Target sequence, a glutaredoxin domain-containing protein from Chloroflexota: MDRELVMYVRDSYCPGVALARDLLTRYQIPYREVSIDSDPANADRLKAWTHGYSVPTLILAHPGADTPYTDFLPRPTDRSIKGYDRGPMITEPNNRDLENWLHKNGFLDKPYSR

Starting antibody Fv: VH: QVQLQQSGPRLVRPSQTLSLTCAISGDSVSNGWASWSWIRQSPSRGLEWLGRTFYVNKWTNYYAVSVKSRITVNPDTSRNQFTLQLNSVTPEDTALYYCARLARIRSTIFIFDYWGQGTLVTVSS VL: QSALTQPASVSGSPGQSITISCTGTSSDLGDDAYVSWYQQHPDKAPKVLLYDVDKRPSGVSSRFSGSKSGNTASLTISGLQAEDQADYHCSSWPDPTRVVFGGGTKLTVL

Predicted starting complex, target first:
């Protein structure tokens, strides 16, 4: 794969992060975690992207990079950012949103869990 | 070009631990696009998947329900190998043991594409 | 016993077609399960023959075809040849956490 899946997380327990970890592990989708608590630059990026510290936020990046590999849609003005497909970025997706986003981006051919 | 080379004892006494090692060349045990499995074969049960280990963001293991209480599969990144430990064996654990790579050929589609040479393990007094 | 049921043996003559069945429960072989077939010659490890029901890896003859209907997968070998004499194993990957196999089928080419 010429793109890397990166998940922005916090050090403290978050149910949404736990669900995303479980889904990525069950489908064996390689990914890297970036903690907003361990490096202020990570928190600054997440704040710029989501106008908060919303985790999990998943991005598609060039290998080793902590930013999206291409341009992404601005935050929506007429709905919640949660589960909104911004292209190479998605914030606080539920399992269905995450599966659809992974499928659209070529990381998931068909979901196992129904 | 990927090769899996097995090693370990061929005779194990009942109640002891069966331990086997699978050395990998041509790939890395930490390759996130593959997972590393143990499979055994006997005339009465055919092929039986025992478990696998893989690295996604951390090491994860999945084990078959039939052996879950007794099995451990461990990666060793420094030696590029993985091991099977099966505790409390009985004669019913007598089988031909294979290690195998479960490789991703598409996003979520995996096959066992490389197998070790097999180790016939007899569990007997 | 094996999670998936295969006939213990089948036989056919050179040039004929044969079909090997693989049946499981809906949880093992239902709509979402990935099905693969492996060929195993004597004293050799299994080799992948088909994946995702009917897909052939590079180098596998088009004489091998697969299908799945309900909880039954089938392997069909057309134009039987002597080298097709082997054991055939179906496998299913019903969810990401587990793999199940059939009991295997010995094919004899007469």
């Amino acid at each position: 794969m010429d793109r890397e899946l990166v998940m922005y997380v916090r050090d403290s327990y978050c149910p949404g992060v736990a669900l995303a970890r479980d889904l990525l592990t069950r489908y064996q989708i390689p990914y890297r975690e970036v903690s907003i608590d361990s490096d202020p630059a990570n928190a600054d990026r997440l704040k710029a992207w989501t106008h908060g510290y919303s985790v999990p936020t998943l991005i598609l990046a060039h290998p080793g990079a902590d930013t999206p590999y291409t341009d992404f849609l601005p935050r929506p003005t007429d709905r919640s950012i949660k589960g909104y497909d911004r292209g190479p970025m998605i914030t606080e997706p539920n399992n269905r949103d995450l599966e659809n986003w992974l499928h659209k981006n070529g990381f998931l051919d068909k979901p196992y869990s129904r | 070009q990927v090769q899996l080379q097995q090693s370990g004892p061929r005779l194990v006494r009942p109640s002891q631990t069966l331990s086997l090692t699978c050395a990998i060349s041509g790939d890395s045990v930490s390759n996130g696009w593959a997972s590393w499995s143990w499979i055994r074969q006997s005339p009465s049960r055919g092929l039986e998947w025992l478990g696998r280990t893989f690295y996604v963001n951390k090491w994860t293991n999945y084990y078959a329900v039939s052996v879950k209480s007794r099995i451990t599969v461990n990666p060793d990144t420094s030696r590029n190998q993985f091991t099977l430990q099966l505790n409390s064996v009985t004669p019913e654990d007598t089988a031909l043991y294979y290690c195998a790579r479960l490789a991703r050929i598409r996003s979520t589609i995996f096959i066992f594409d490389y197998w070790g040479q097999g180790t016939l393990v007899t569990v007997s007094s | 016993q094996s999670a998936l049921t295969q006939p213990a043996s089948v036989s056919g003559s050179p040039g004929q077609s044969i079909t090997i069945s693989c049946t499981g429960t809906s949880s093992d072989l239902g709509d979402d399960a990935y099905v693969s077939w492996y060929q195993q010659h004597p004293d050799k490890a299994p080799k992948v023959l088909l994946y995702d029901v009917d897909k052939r890896p590079s180098g596998v003859s088009s004489r091998f075809s697969g299908s799945k209907s309900g909880n039954t997968a089938s392997l069909t070998i057309s134009g039987l040849q002597a080298e097709d004499q082997a054991d055939y194993h179906c496998s299913s990957w019903p969810d990401p956490t587990r793999v199940v196999f059939g009991g295997g089928t010995k094919l004899t080419v007469l």

The site joins two stretches of the target: T25 to E33, running from a helix through a loop into a strand, and the loop from G106 to R114. Initially, the heavy chain surrounds target Q28 and reaches D109, while the light chain meets target R26, Y27, K110 and Y112.

Numbering is sequential along each chain. Every structure and effect here is a prediction, with no input from binding experiments. Each design is compared with the baseline, the best so far.

## Design 1: heavy-chain S35Q

Heavy-chain S35Q, in CDR-H1, is predicted to weaken binding. Serine only grazes target Q28, whereas glutamine hydrogen-bonds to it. However, the backbones of heavy-chain G32 and A34 lose their bonds to that same residue, suggesting that the longer side chain disturbs an existing network.

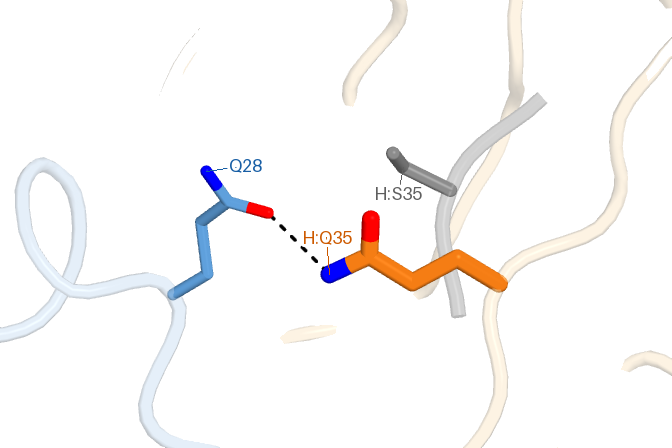
Heavy-chain S35Q beside target Q28, with the old side chain gray, the new one orange and the target blue. Dashes in these pictures mark polar contacts in a single prediction; a bond that most other predictions lack is treated as absent in the text.

## Design 2: heavy-chain S107Y and light-chain P96W

Together, heavy-chain S107Y and light-chain P96W leave predicted affinity about the same. In CDR-H3, tyrosine keeps serine's bond to the target G106 backbone and trades contacts with D109 for packing against M1 and F107. In CDR-L3, tryptophan retains target R26 and Y27 but loses Y112. Gains and losses may cancel, and neither swap is kept.

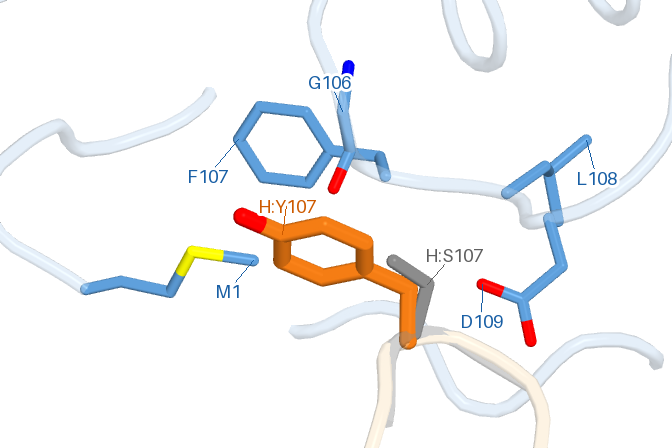
Heavy-chain S107Y with target M1 and G106 to D109.

## Design 3: heavy-chain N57Q and S107A

Pairing heavy-chain N57Q with S107A is predicted to strengthen binding. In CDR-H2, glutamine preserves the packing against target Y31 and adds a hydrogen bond to its backbone. Alanine gives up serine's side-chain bonds but lies against target F107 and L108 and keeps the backbone bond to D109. Neighboring heavy-chain T108 also gains a bond to target D109. Both swaps enter the baseline, though this comparison cannot separate their contributions.

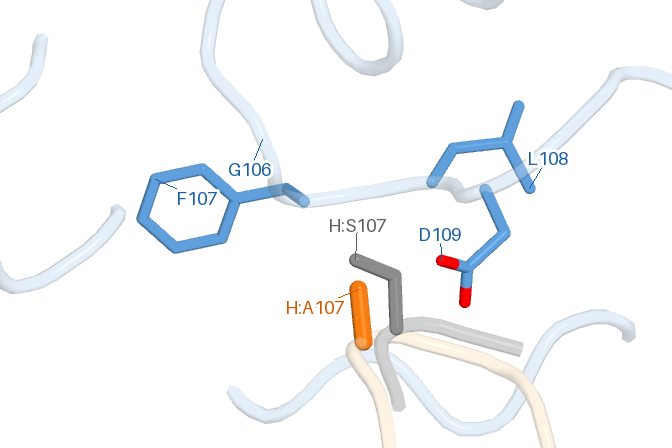
Heavy-chain S107A with target G106 to D109.

## Design 4: heavy-chain Q57N

Predicted affinity is lower with the reversal, heavy-chain Q57N. Asparagine touches target Y31 and E33 but lacks the bond to the Y31 backbone. This isolates one of the previous swaps and suggests that glutamine's extra methylene supplies useful reach. Glutamine stays.

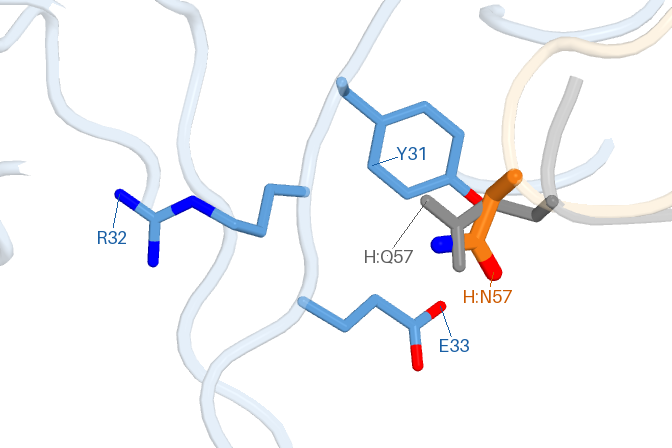
Heavy-chain Q57N with target Y31, R32 and E33.

## Design 5: heavy-chain F54V

Heavy-chain F54V, in CDR-H2, is expected to reduce affinity sharply. Phenylalanine spans target T25 and Q28, while valine reaches only Q28. Heavy-chain V56 picks up target T25 but loses I29, and two CDR-H3 bonds to target D109 disappear. A small branched side chain apparently cannot replace the broad ring at the helix end.

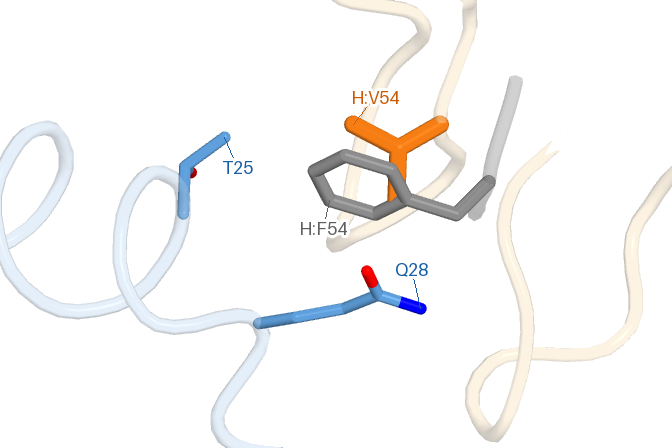
Heavy-chain F54V with target T25 and Q28.

## Design 6: light-chain D32V

Light-chain D32V, in CDR-L1, is predicted to destabilize the complex. Aspartate rests against target Y112 and hydrogen-bonds to the S113 backbone. Valine, whose side chain cannot hydrogen-bond, makes no lasting target contact. Losing this hold on the target's tail, along with several heavy-chain bonds to target D109, plausibly explains the decline.

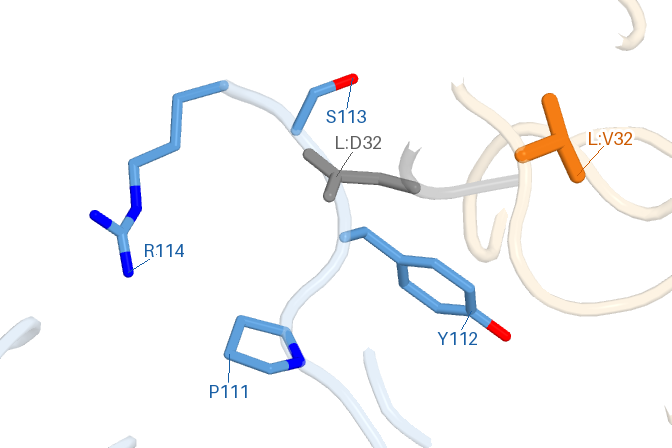
Light-chain D32V with target P111 to R114.

## Design 7: heavy-chain Q57W

With heavy-chain Q57W, predicted affinity is lower. Tryptophan lies against target R21 and Y31 and bonds to T25, but forfeits the Y31 backbone bond. Heavy-chain A107 also loses its contacts with target F107 and D109. The bulky ring may shift the fit at a cost that its new contacts cannot repay.

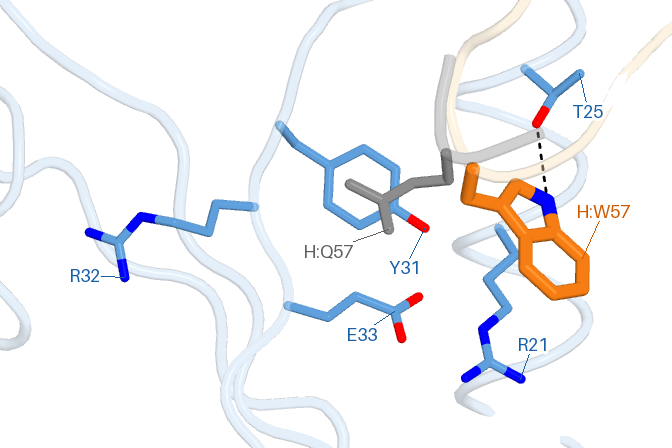
Heavy-chain Q57W with target R21, T25 and Y31 to E33.

## Design 8: heavy-chain A34V

Heavy-chain A34V is expected to enhance affinity and joins the baseline. Alanine and valine both bond to target Q28 through their backbone, so the contacts do not explain the gain. Valine might steady CDR-H1, but that is conjecture.

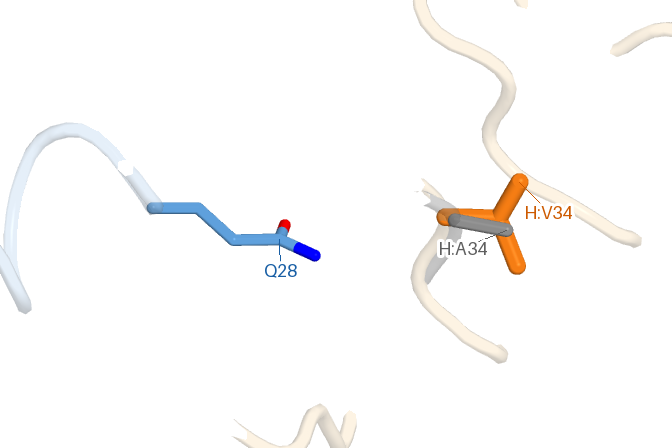
Heavy-chain A34V with target Q28.

## Design 9: light-chain D32W

Light-chain D32W is predicted to stabilize the complex and is carried forward. In the current baseline, aspartate only rests against target Y112. Tryptophan keeps that contact, adds packing against target K110 and forms hydrogen bonds involving the K110 and P111 backbones.

Given valine's result here, removing the charge seems insufficient. The indole's broad surface and hydrogen-bond donor probably suit this loop.

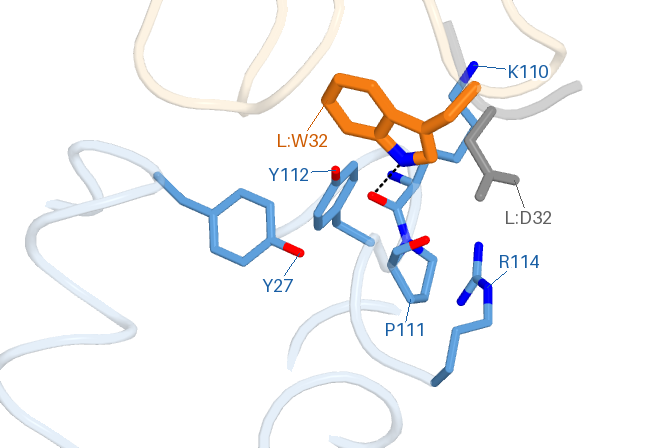
Light-chain D32W with target Y27, K110, P111, Y112 and R114.

## Design 10: heavy-chain T60V and T108S

Combining heavy-chain T60V and T108S is predicted to weaken binding greatly. In CDR-H2, valine touches target T25 as threonine did. In CDR-H3, serine keeps the bonds to target D109 but, lacking threonine's methyl group, loses I29. Light-chain W32 also loses bonds to the target backbone. The missing packing may matter, but neither swap can be blamed alone.

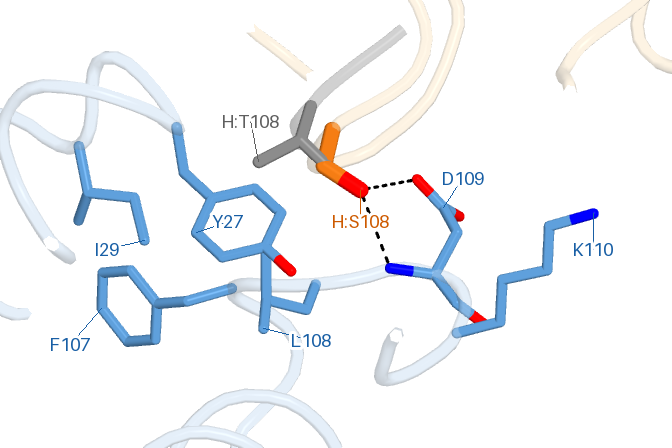
Heavy-chain T108S with target Y27, I29 and F107 to K110.

## Design 11: heavy-chain F54Q and A107K

Predicted affinity is far lower with heavy-chain F54Q and A107K. Glutamine still meets target Q28 but replaces ring packing against T25 with a bond to its backbone. Lysine bonds to the target G106 backbone while giving up the F107 contact and the backbone bond to D109. Heavy-chain G32 and R52 also lose their bonds to target Q28, so the pair may disrupt that central network.

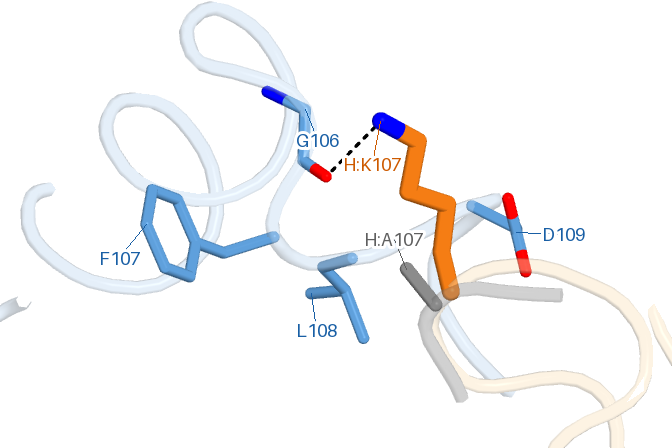
Heavy-chain A107K with target G106 to D109.

## Design 12: heavy-chain Q57M

Heavy-chain Q57M leaves predicted binding essentially unchanged, and the baseline keeps glutamine. Methionine holds the contacts with target Y31 and E33 without the backbone bond. That bond therefore seems dispensable when a flexible side chain of similar length packs in its place, a shape neither asparagine nor tryptophan offers.

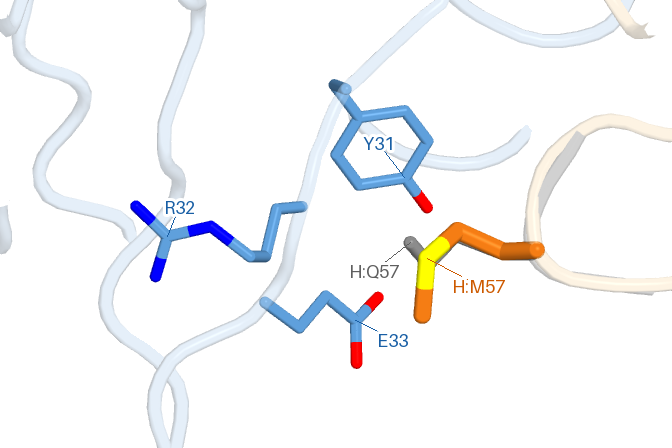
Heavy-chain Q57M with target Y31, R32 and E33.

## Design 13: heavy-chain I109N

Heavy-chain I109N, in CDR-H3, is predicted to destabilize the complex severely. Isoleucine's packing against target D109 gives way to a backbone hydrogen bond, while heavy-chain Y62 and R104 lose contact with target R26 and P30, respectively. The hydrophobic side chain may support the loop's shape in a way asparagine cannot.

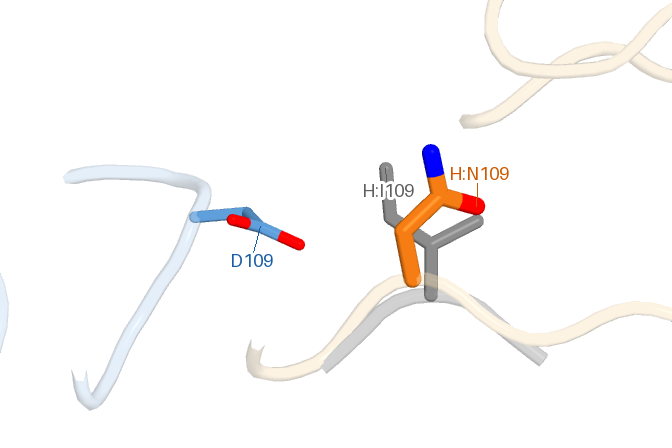
Heavy-chain I109N with target D109.

## Design 14: heavy-chain R104T

Heavy-chain R104T, also in CDR-H3, is expected to reduce affinity greatly. Arginine bonds to the target Q28 backbone and lies against P30. Threonine still bonds to target Q28 but loses P30, and heavy-chain A107 loses its hold on target F107 and D109. Arginine forms no salt bridge with the target here, so its reach may be what counts.

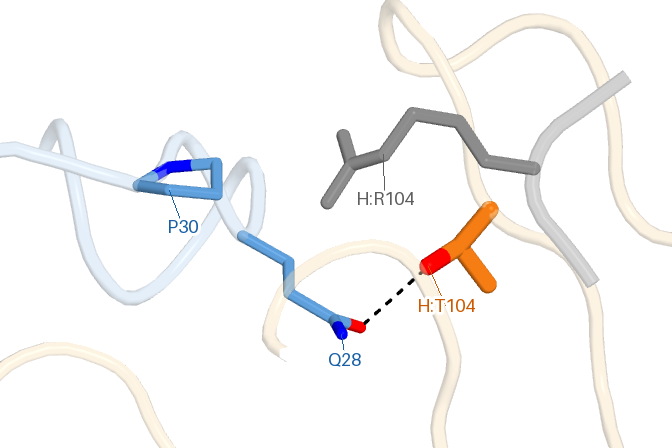
Heavy-chain R104T with target Q28 and P30.

## The final design and what the target wants

Design 9 is the best overall, carrying heavy-chain A34V, N57Q and S107A with light-chain D32W. Its predicted affinity is far higher than the starting antibody's, and its interface is modelled with confidence.

Final sequence: VH: QVQLQQSGPRLVRPSQTLSLTCAISGDSVSNGWVSWSWIRQSPSRGLEWLGRTFYVQKWTNYYAVSVKSRITVNPDTSRNQFTLQLNSVTPEDTALYYCARLARIRATIFIFDYWGQGTLVTVSS VL: QSALTQPASVSGSPGQSITISCTGTSSDLGDWAYVSWYQQHPDKAPKVLLYDVDKRPSGVSSRFSGSKSGNTASLTISGLQAEDQADYHCSSWPDPTRVVFGGGTKLTVL

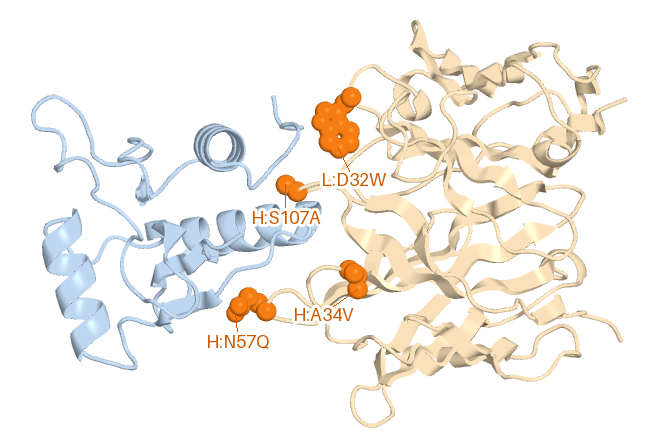
The final complex, with the target pale blue, the binder pale orange and side chains that differ from the start as orange spheres.

The predictions favor enclosing target Q28 with hydrogen bonds from heavy-chain G32, V34, R52 and R104 and packing from heavy-chain F54, V56 and F110. In this part of the heavy chain, they prefer valine at 34, an aromatic ring at 54, a long arginine at 104, and flexible glutamine or methionine at 57.

Along target F107 to Y112, they favor tryptophan at light-chain 32 and hydrophobic isoleucine at heavy-chain 109. Heavy-chain A107 and T108 also hold this loop, though evidence for those side chains comes only from paired swaps.

The predictions argue against crowding heavy-chain 35 or 57, shortening heavy-chain 54, 57 or 104, and placing valine at light-chain 32. They also caution against gaining a hydrogen bond at the expense of established packing or neighboring bonds.